# Designing a nanobody against a streptococcal ketosteroid isomerase-related protein

The target, a ketosteroid isomerase-related protein from Streptococcus: MGMIEMTVDYKELVAQSYQAMAEGRIADFKAYFADQLVWKEAEGFPYGGVYHGIDAVVDHVHSRLGSEWMDYQATPKAYFVSENQVVVHGQYSGTYKKTNKFFRADFAHFYRFDEAGKVVNFIQVVDSALVQAAMTL

The starting nanobody, numbered sequentially along its chain: QVQLVESGGGLVQAGGSLRLSCAASGSIGGRLIFGWYRQAPGKQRDFLAVILNEAYTKYADSVKGRFTISRDNAKNTAYLQMNSLKVEDTAVYYCAAGHLRRPDDVYWGQGTQVTVSS

Structure prediction before any mutation:
């Protein structure tokens, strides 16, 4: 009973990070990530690449999602936990401003935590064909 | 092995405040998660608060808003700031610590008495 609270709930940590970003609490969002974070955004995604540190991710990915898309959302649907790793199946949705086209695409996010309870590795996988279709007239 | 020593308990009037400390020592082989529990006479040990880092803290509903858990990583010490104390808060307060990937290896302090008088 009392010892359950002493077990770190990695699913809860990941879920709280999605909530922080959805609510625009950027400083809170950044606090979930280690200084030495490696974040791999899918190459077929418009902001694809490997980013080092959460500041680079926010500046080059989240900031551009906010400015170039209307109502962009990452909606988690299922969480799978193994030791210090979490995999999230979810769905992106949004409207690309330049085309005014809506899309909905499944994603998988892969999280690895370090010994301090911070995310040290992230990988995004997404159905890029659906994203690209929204960006094309 | 990790040893935990609680301090800061004592007698306080209702509405008052106390700050408990839990100093960890020994063979500390990584980041500790700290918890505070309490046990009143004739009752089970109740969860109060847990802290891993600045992004991971939890509180029992019964103390939310009145108690604050914090930590000093350089000193391997956790704190419990208790405000607006009630007679119902009278108990022996226990510090607990564990490692992130060894959830079954929980260390306990010997406890410190907190008595709240009306």
């Amino acid at each position: 009973m009392g010892m359950i609270e002493m077990t770190v709930d990695y699913k809860e940590l990941v879920a709280q990070s999605y909530q922080a970003m959805a609510e625009g609490r950027i400083a809170d969002f950044k606090a979930y990530f280690a200084d030495q974070l490696v974040w791999k955004e899918a190459e077929g995604f418009p902001y694809g690449g490997v980013y080092h540190g959460i500041d680079a991710v926010v500046d080059h990915v989240h900031s551009r999602l906010g400015s170039e898309w209307m109502d962009y959302q990452a909606t988690p649907k299922a969480y799978f936990v193994s030791e210090n790793q979490v995999v999230v199946h979810g769905q992106y949705s949004g409207t690309y401003k330049k085309t005014n086209k809506f899309f909905r695409a499944d994603f998988a996010h892969f999280y690895r935590f370090d010994e301090a309870g911070k995310v040290v590795n992230f990988i995004q996988v997404v159905d890029s064909a659906l994203v690209q279709a929204a960006m094309t007239l | 092995q990790v040893q935990l020593v609680e301090s800061g308990g004592g007698l306080v009037q209702a509405g008052g405040s106390l700050r408990l400390s839990c100093a960890a020592s020994g063979s500390i082989g990584g980041r500790l998660i700290f918890g505070w529990y309490r046990q009143a006479p004739g009752k089970q040990r109740d969860f109060l608060a847990v802290i891993l880092n600045e992004a991971y803290t939890k509180y029992a509903d019964s103390v939310k808003g009145r108690f604050t858990i914090s930590r000093d990583n350089a000193k391997n010490t956790a704190y419990l700031q208790m405000n607006s104390l009630k007679v119902e808060d009278t108990a022996v307060y226990y510090c607990a610590a564990g490692h992130l990937r060894r959830p079954d290896d929980v260390y306990w302090g010997q406890g410190t008495q907190v008595t709240v008088s009306s």

All structures and binding effects here are computed, not measured, and the predictions may be mistaken.

## CDR1 and the flanking loops

Round 1 makes the replacement I33V in the binder's CDR1. Which is predicted to bind more tightly, the variant or the starting design, our reference?

Result: The reference, so I33 stays. Isoleucine rests against the target's M6. Valine, one carbon smaller, keeps that contact and adds the target's V8, so the contacts do not explain the decline.

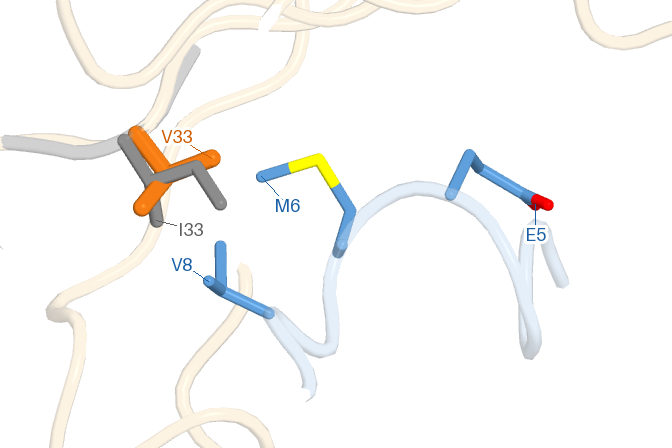
I33V near target E5, M6 and V8, with the old side chain gray, the new one orange and target residues blue. Each close-up shows one of several predicted models, with close polar atoms joined by dashes; some don't hold up in repeat predictions, and the text doesn't count them.

Round 2 combines R31P in CDR1, A55V in CDR2 and R101F in CDR3. Would you expect a stronger or weaker binder?

Result: Far stronger by prediction, and this becomes the reference. P31 keeps arginine's contact with target A116 and adds E115, while V55 meets target A31 and Y32, as alanine does. F101 gives up arginine's salt bridge to E115 but lies against target N84, D114 and E115. Elsewhere, binder L52 gains target A116 and G117, Y37 loses its hydrogen bond to target E5, and A96 leaves target M6. Broader nonpolar packing may outweigh the lost polar bonds, but this round cannot divide the credit among the replacements.

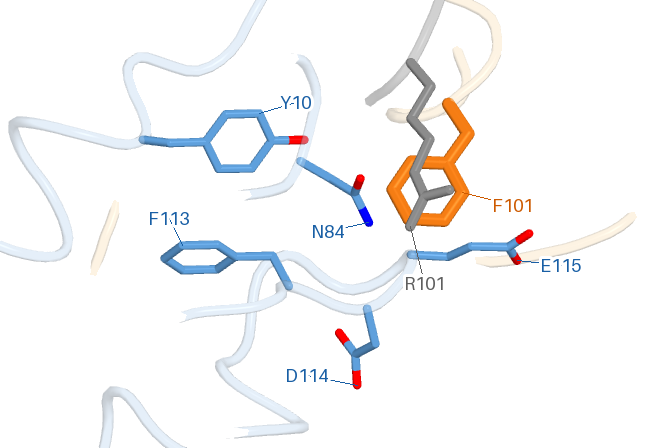
R101F among target Y10, N84, F113, D114 and E115.

## CDR2 and the target surface from E5 to K118

Round 3 tries Y56D in CDR2. Is the variant predicted to be a poorer binder than the reference?

Result: Yes, far poorer, and it is set aside. Y56 lies across target V8, D9 and L13 and hydrogen-bonds to the backbone of D9. The aspartate variant cannot be placed reliably on the target, so its contacts are unknown. A short, negative side chain probably suits this spot badly, since it cannot cover the hydrophobic residues and would sit near the target's acidic D9 and E12.

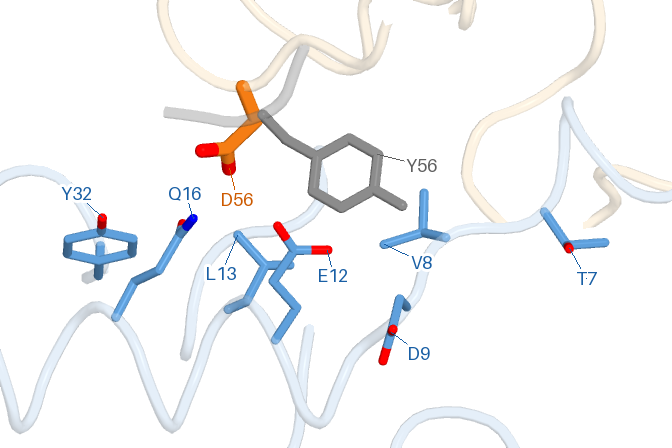
Y56D, with the variant laid onto the reference pose, near target V8, D9, E12 and L13.

Round 4 brings V50K and L52I in CDR2 together with F101K in CDR3. Between this variant and the reference, which has the tighter predicted binding?

Result: The reference, by a wide margin, and it stands. V50 only grazes target E5 and M6, whereas K50 forms a salt bridge with E5 and hydrogen bonds to the backbone of E5 and T7. I52 keeps target V8 but loses A116 and G117, and K101 trades N84 and D114 for a salt bridge with E115.

Binder K58 also pairs with target E5. Y56 moves toward target E12 and Q16, losing V8 and its hydrogen bond to D9, and P31 leaves E115. The new charge pairs apparently fail to repay the lost packing, though no single replacement can be blamed.

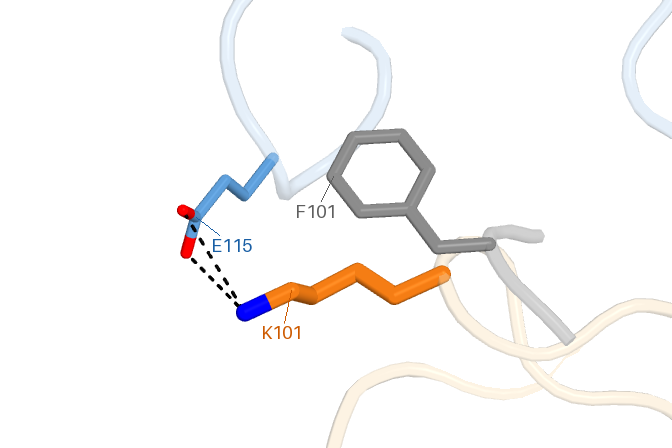
F101K beside target E115, with the old binder laid onto the new pose.

Round 5 makes N53S in CDR2. Would you call the modelled result a stronger or weaker binder?

Result: Much weaker, so N53 remains. Asparagine hydrogen-bonds to the backbone of target A116 and G117 and leans on K118. Serine only brushes A116 and K118. Binder Y56 gains a hydrogen bond to the backbone of target T7, while L100 loses Y10. Serine is polar too, but it probably lacks the reach and geometry that let the amide hold this stretch of backbone.

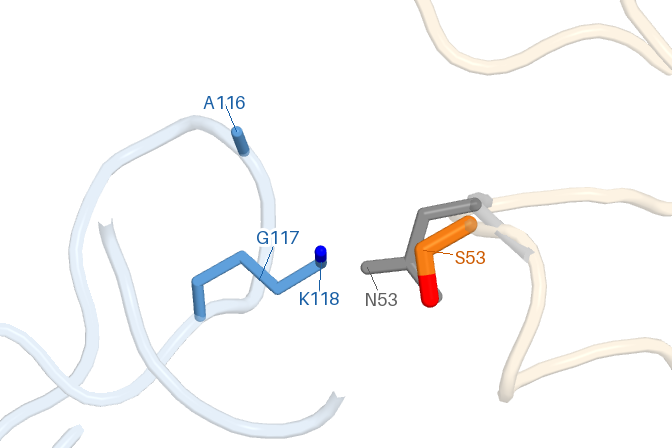
N53S next to target A116, G117 and K118.

Round 6 joins V50I and Y56V in CDR2 with F101Y in CDR3. Should we expect poorer binding than the reference gives?

Result: Yes, predicted binding is poorer, and none of these is kept. The binder shifts on the target, and I50 now presses against target I4 and M6. V56 touches M6 and L13 but lacks tyrosine's contacts with V8 and D9, including the hydrogen bond. Y101 retains only E115.

Binder V106 picks up target G2, while L52, V55 and L100 lose V8, A31 and Y10 respectively. Removing Y56 is a plausible cause, given round 3, but the other replacements may contribute.

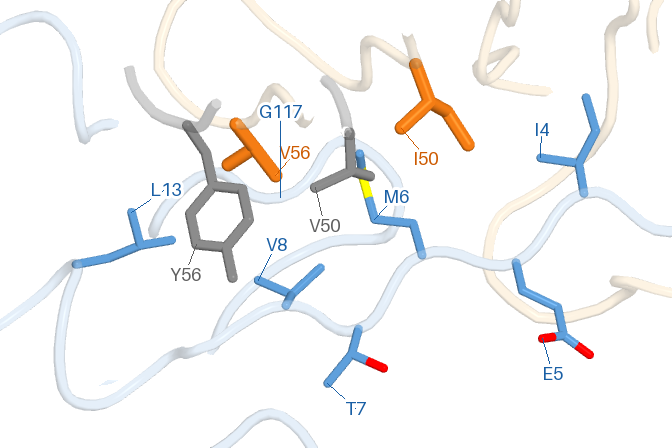
Y56V and V50I near target I4, E5, M6, T7, V8 and L13.

## CDR3, CDR1 and the region around target M6

Round 7 introduces G98S in CDR3. Compare it with the reference: which is expected to hold the target more tightly?

Result: The G98S variant, which becomes the reference. Glycine and serine both make only glancing contact with target M6. Binder A96 regains M6, and L52 loses A116. The direct contacts explain little, though serine allows fewer backbone conformations than glycine and may steady the loop.

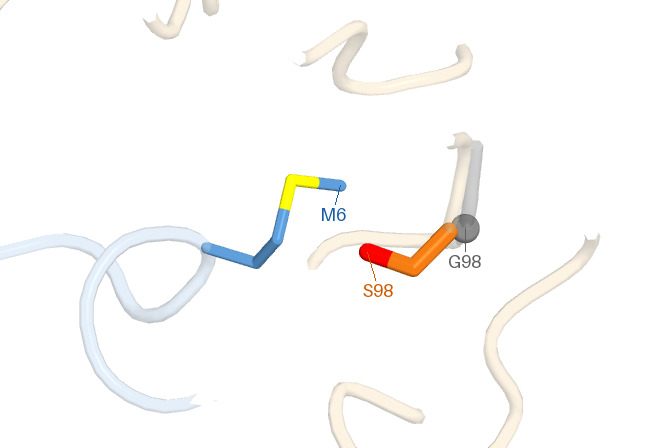
G98S beside target M6.

Round 8 changes the next CDR3 residue with H99Y. Does the prediction point to a stronger or weaker binder?

Result: Neither; it is comparable, and H99 stays. Neither histidine nor tyrosine keeps steady contact with the target, which probably explains why exchanging the rings matters so little.

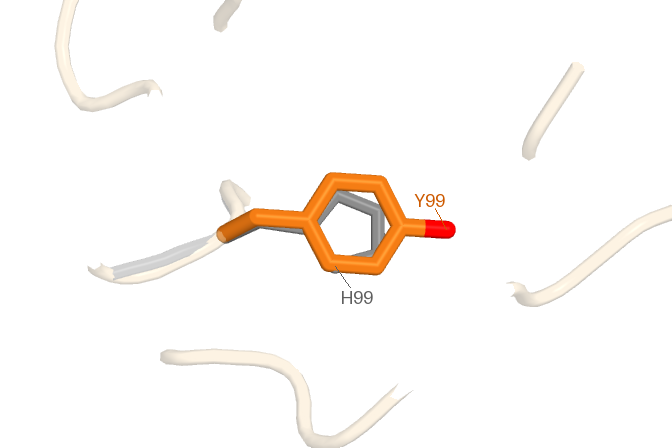
H99Y, with no target residue close enough to be drawn.

Round 9 returns to I33V in CDR1, now on the reference that carries the replacements of rounds 2 and 7. Is this variant a poorer binder in the model?

Result: No, it looks equivalent, and the reference keeps I33. Once more isoleucine touches target M6, while valine touches M6 and V8. The same contact change accompanies a decline in round 1, so the cost of this replacement seems to depend on the rest of the binder.

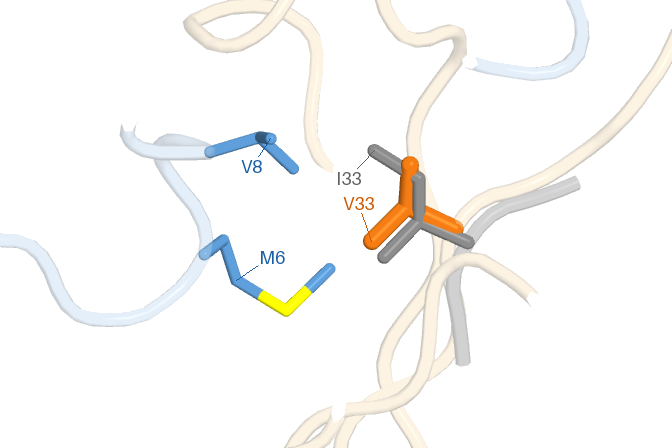
I33V near target M6 and V8.

## The residues facing target V8 and the E115 loop

Round 10 places L52P in CDR2. Which is computed to bind more tightly, the variant or the reference?

Result: The reference, by far, so L52 is retained. Leucine spans target V8 and G117, and with proline no dependable binding arrangement emerges. Proline has less reach, lacks a backbone NH and restricts the chain. It may therefore both remove packing and disturb the loop that carries the binder's N53 and Y56.

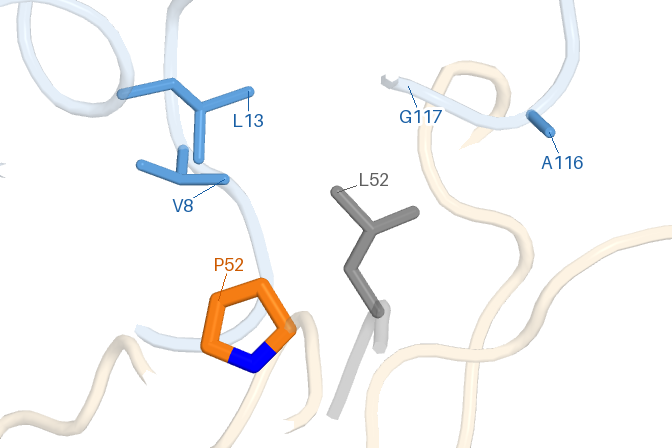
L52P near target V8, L13, A116 and G117.

Round 11 makes the same kind of exchange in CDR3, L100P. Would you predict stronger or weaker binding here?

Result: Stronger in the model, and the variant is the new reference. Leucine sits against target V8, Y10 and E115, which proline only skims. Elsewhere, the binder's framework Y37 gains target M3 and recovers its hydrogen bond to E5, L52 regains A116, and V50 loses its touch on M6.

Proline may hold CDR3 in a useful shape, or its smaller size may let the rest of the binder settle. On either reading, a residue can help while making less contact itself.

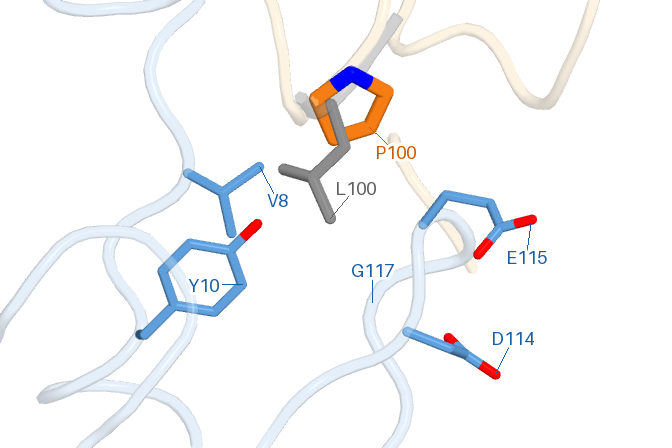
L100P near target V8, Y10, D114, E115 and G117.

Round 12 tests F101I in CDR3. Is the variant expected to bind more poorly than the reference?

Result: Yes, it is predicted to be poorer, and F101 stays. Phenylalanine covers target N84, D114 and E115, but isoleucine reaches only E115. Binder P100 gains target V8 and V106 gains M3, while P103 loses T7. Both side chains are hydrophobic, so the ring's length and flat face are probably what this site favors.

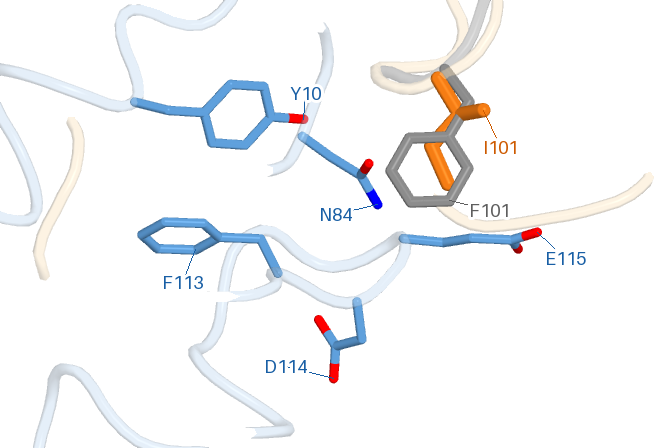
F101I among target Y10, N84, F113, D114 and E115.

Round 13 tries F101V at the same CDR3 position. Set beside the reference, which has the tighter modelled binding?

Result: The reference, which stands. Valine also keeps only target E115, and binder P100 again gains V8. Rounds 12 and 13 each isolate position 101, and both suggest that reaching N84 and D114 matters. Tyrosine also misses them in round 6, though other replacements and a shifted pose cloud that comparison.

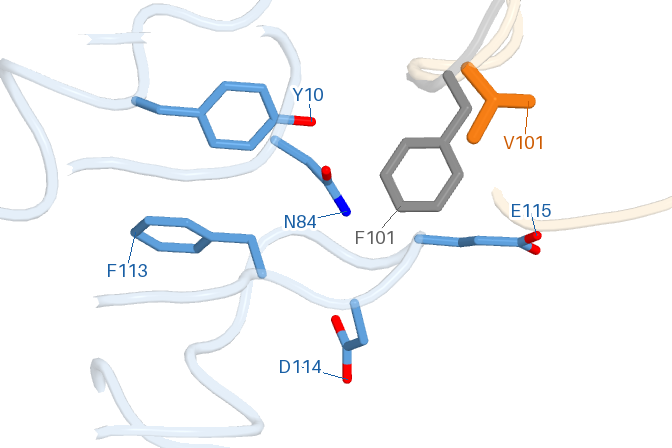
F101V among target Y10, N84, F113, D114 and E115.

## The target's A31 helix and the wider interface

Round 14 makes V55A in CDR2, restoring the starting residue. Is the expected outcome a stronger or weaker binder?

Result: Weaker by prediction, so V55 is kept. Valine touches target A31 and Y32, whereas alanine here touches only Y32. The extra methyl groups probably fill out this hydrophobic patch. This reversal supports a contribution from A55V in round 2, although it is tested on a later design.

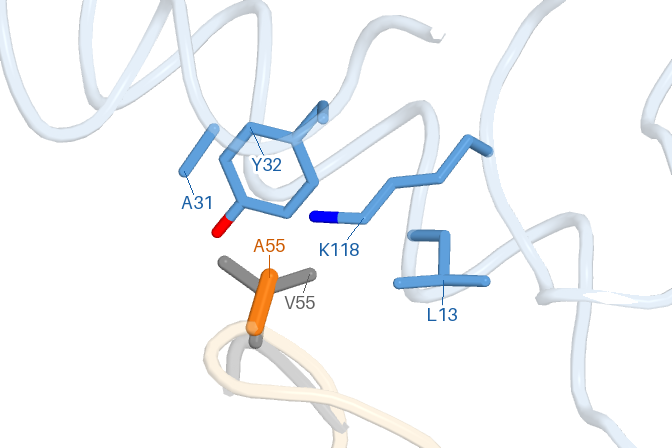
V55A near target L13, A31, Y32 and K118.

Round 15 combines G35R in CDR1, N53Q in CDR2 and S98G in CDR3. Is this variant a poorer predicted binder than the reference?

Result: Yes, far poorer, and the reference is unchanged. In the reference, G35 and S98 lie at the edge of target M6, and N53 bonds to the backbone of A116 and G117. The variant has no trustworthy placement to compare. Arginine may crowd M6, glutamine may be too long for asparagine's hydrogen bonds, and S98G undoes round 7, but these effects cannot be separated.

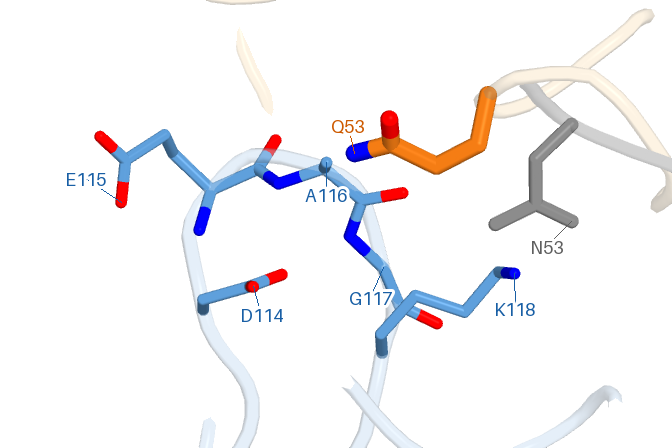
N53Q, with the variant laid onto the reference pose, near target A116, G117 and K118.

## What this target asks of a binder

The best design is the reference from round 11, carrying R31P, A55V, G98S, L100P and R101F. It is predicted to bind far better than the start, and its interface is modelled with confidence.

Its sequence: QVQLVESGGGLVQAGGSLRLSCAASGSIGGPLIFGWYRQAPGKQRDFLAVILNEVYTKYADSVKGRFTISRDNAKNTAYLQMNSLKVEDTAVYYCAASHPFRPDDVYWGQGTQVTVSS

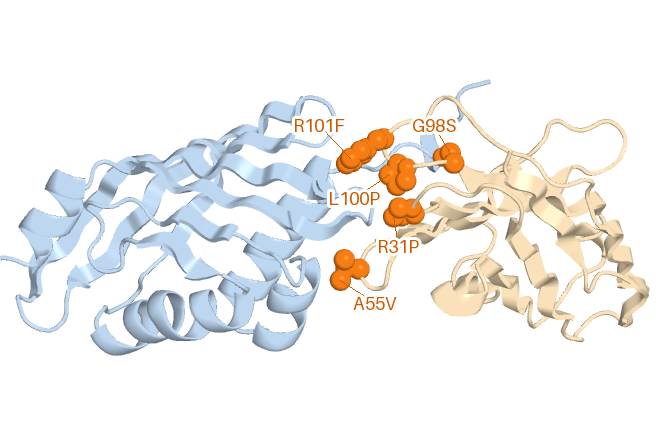
The whole final complex, with the target pale blue, the binder pale orange and side chains that differ from the start as orange spheres.

The predictions favor a CDR2 that joins hydrophobic packing to backbone hydrogen bonds. Binder position 52 suits leucine, spanning target V8, A116 and G117, and position 53 suits asparagine, bonded to the backbone of A116 and G117. Position 55 prefers valine to alanine against target A31 and Y32. Position 56 favors tyrosine, which covers V8 and L13 and bonds to the backbone of D9.

In CDR3, the predictions favor phenylalanine at 101 against target N84, D114 and E115, supported by serine at 98 and proline at 100, which may shape the loop. Binder I33, Y37, F47, A96, P103 and W108 meet the target's N-terminal stretch. E54 pairs with target K118, and K58 with D9 and E12, though these salt bridges are never tested directly. P31 is likewise untested alone, and position 99 tolerates histidine or tyrosine.

The predictions argue against proline at 52, serine at 53, aspartate at 56, and isoleucine or valine at 101. They also counsel caution about trading packing for new salt bridges, even on a target surface this acidic.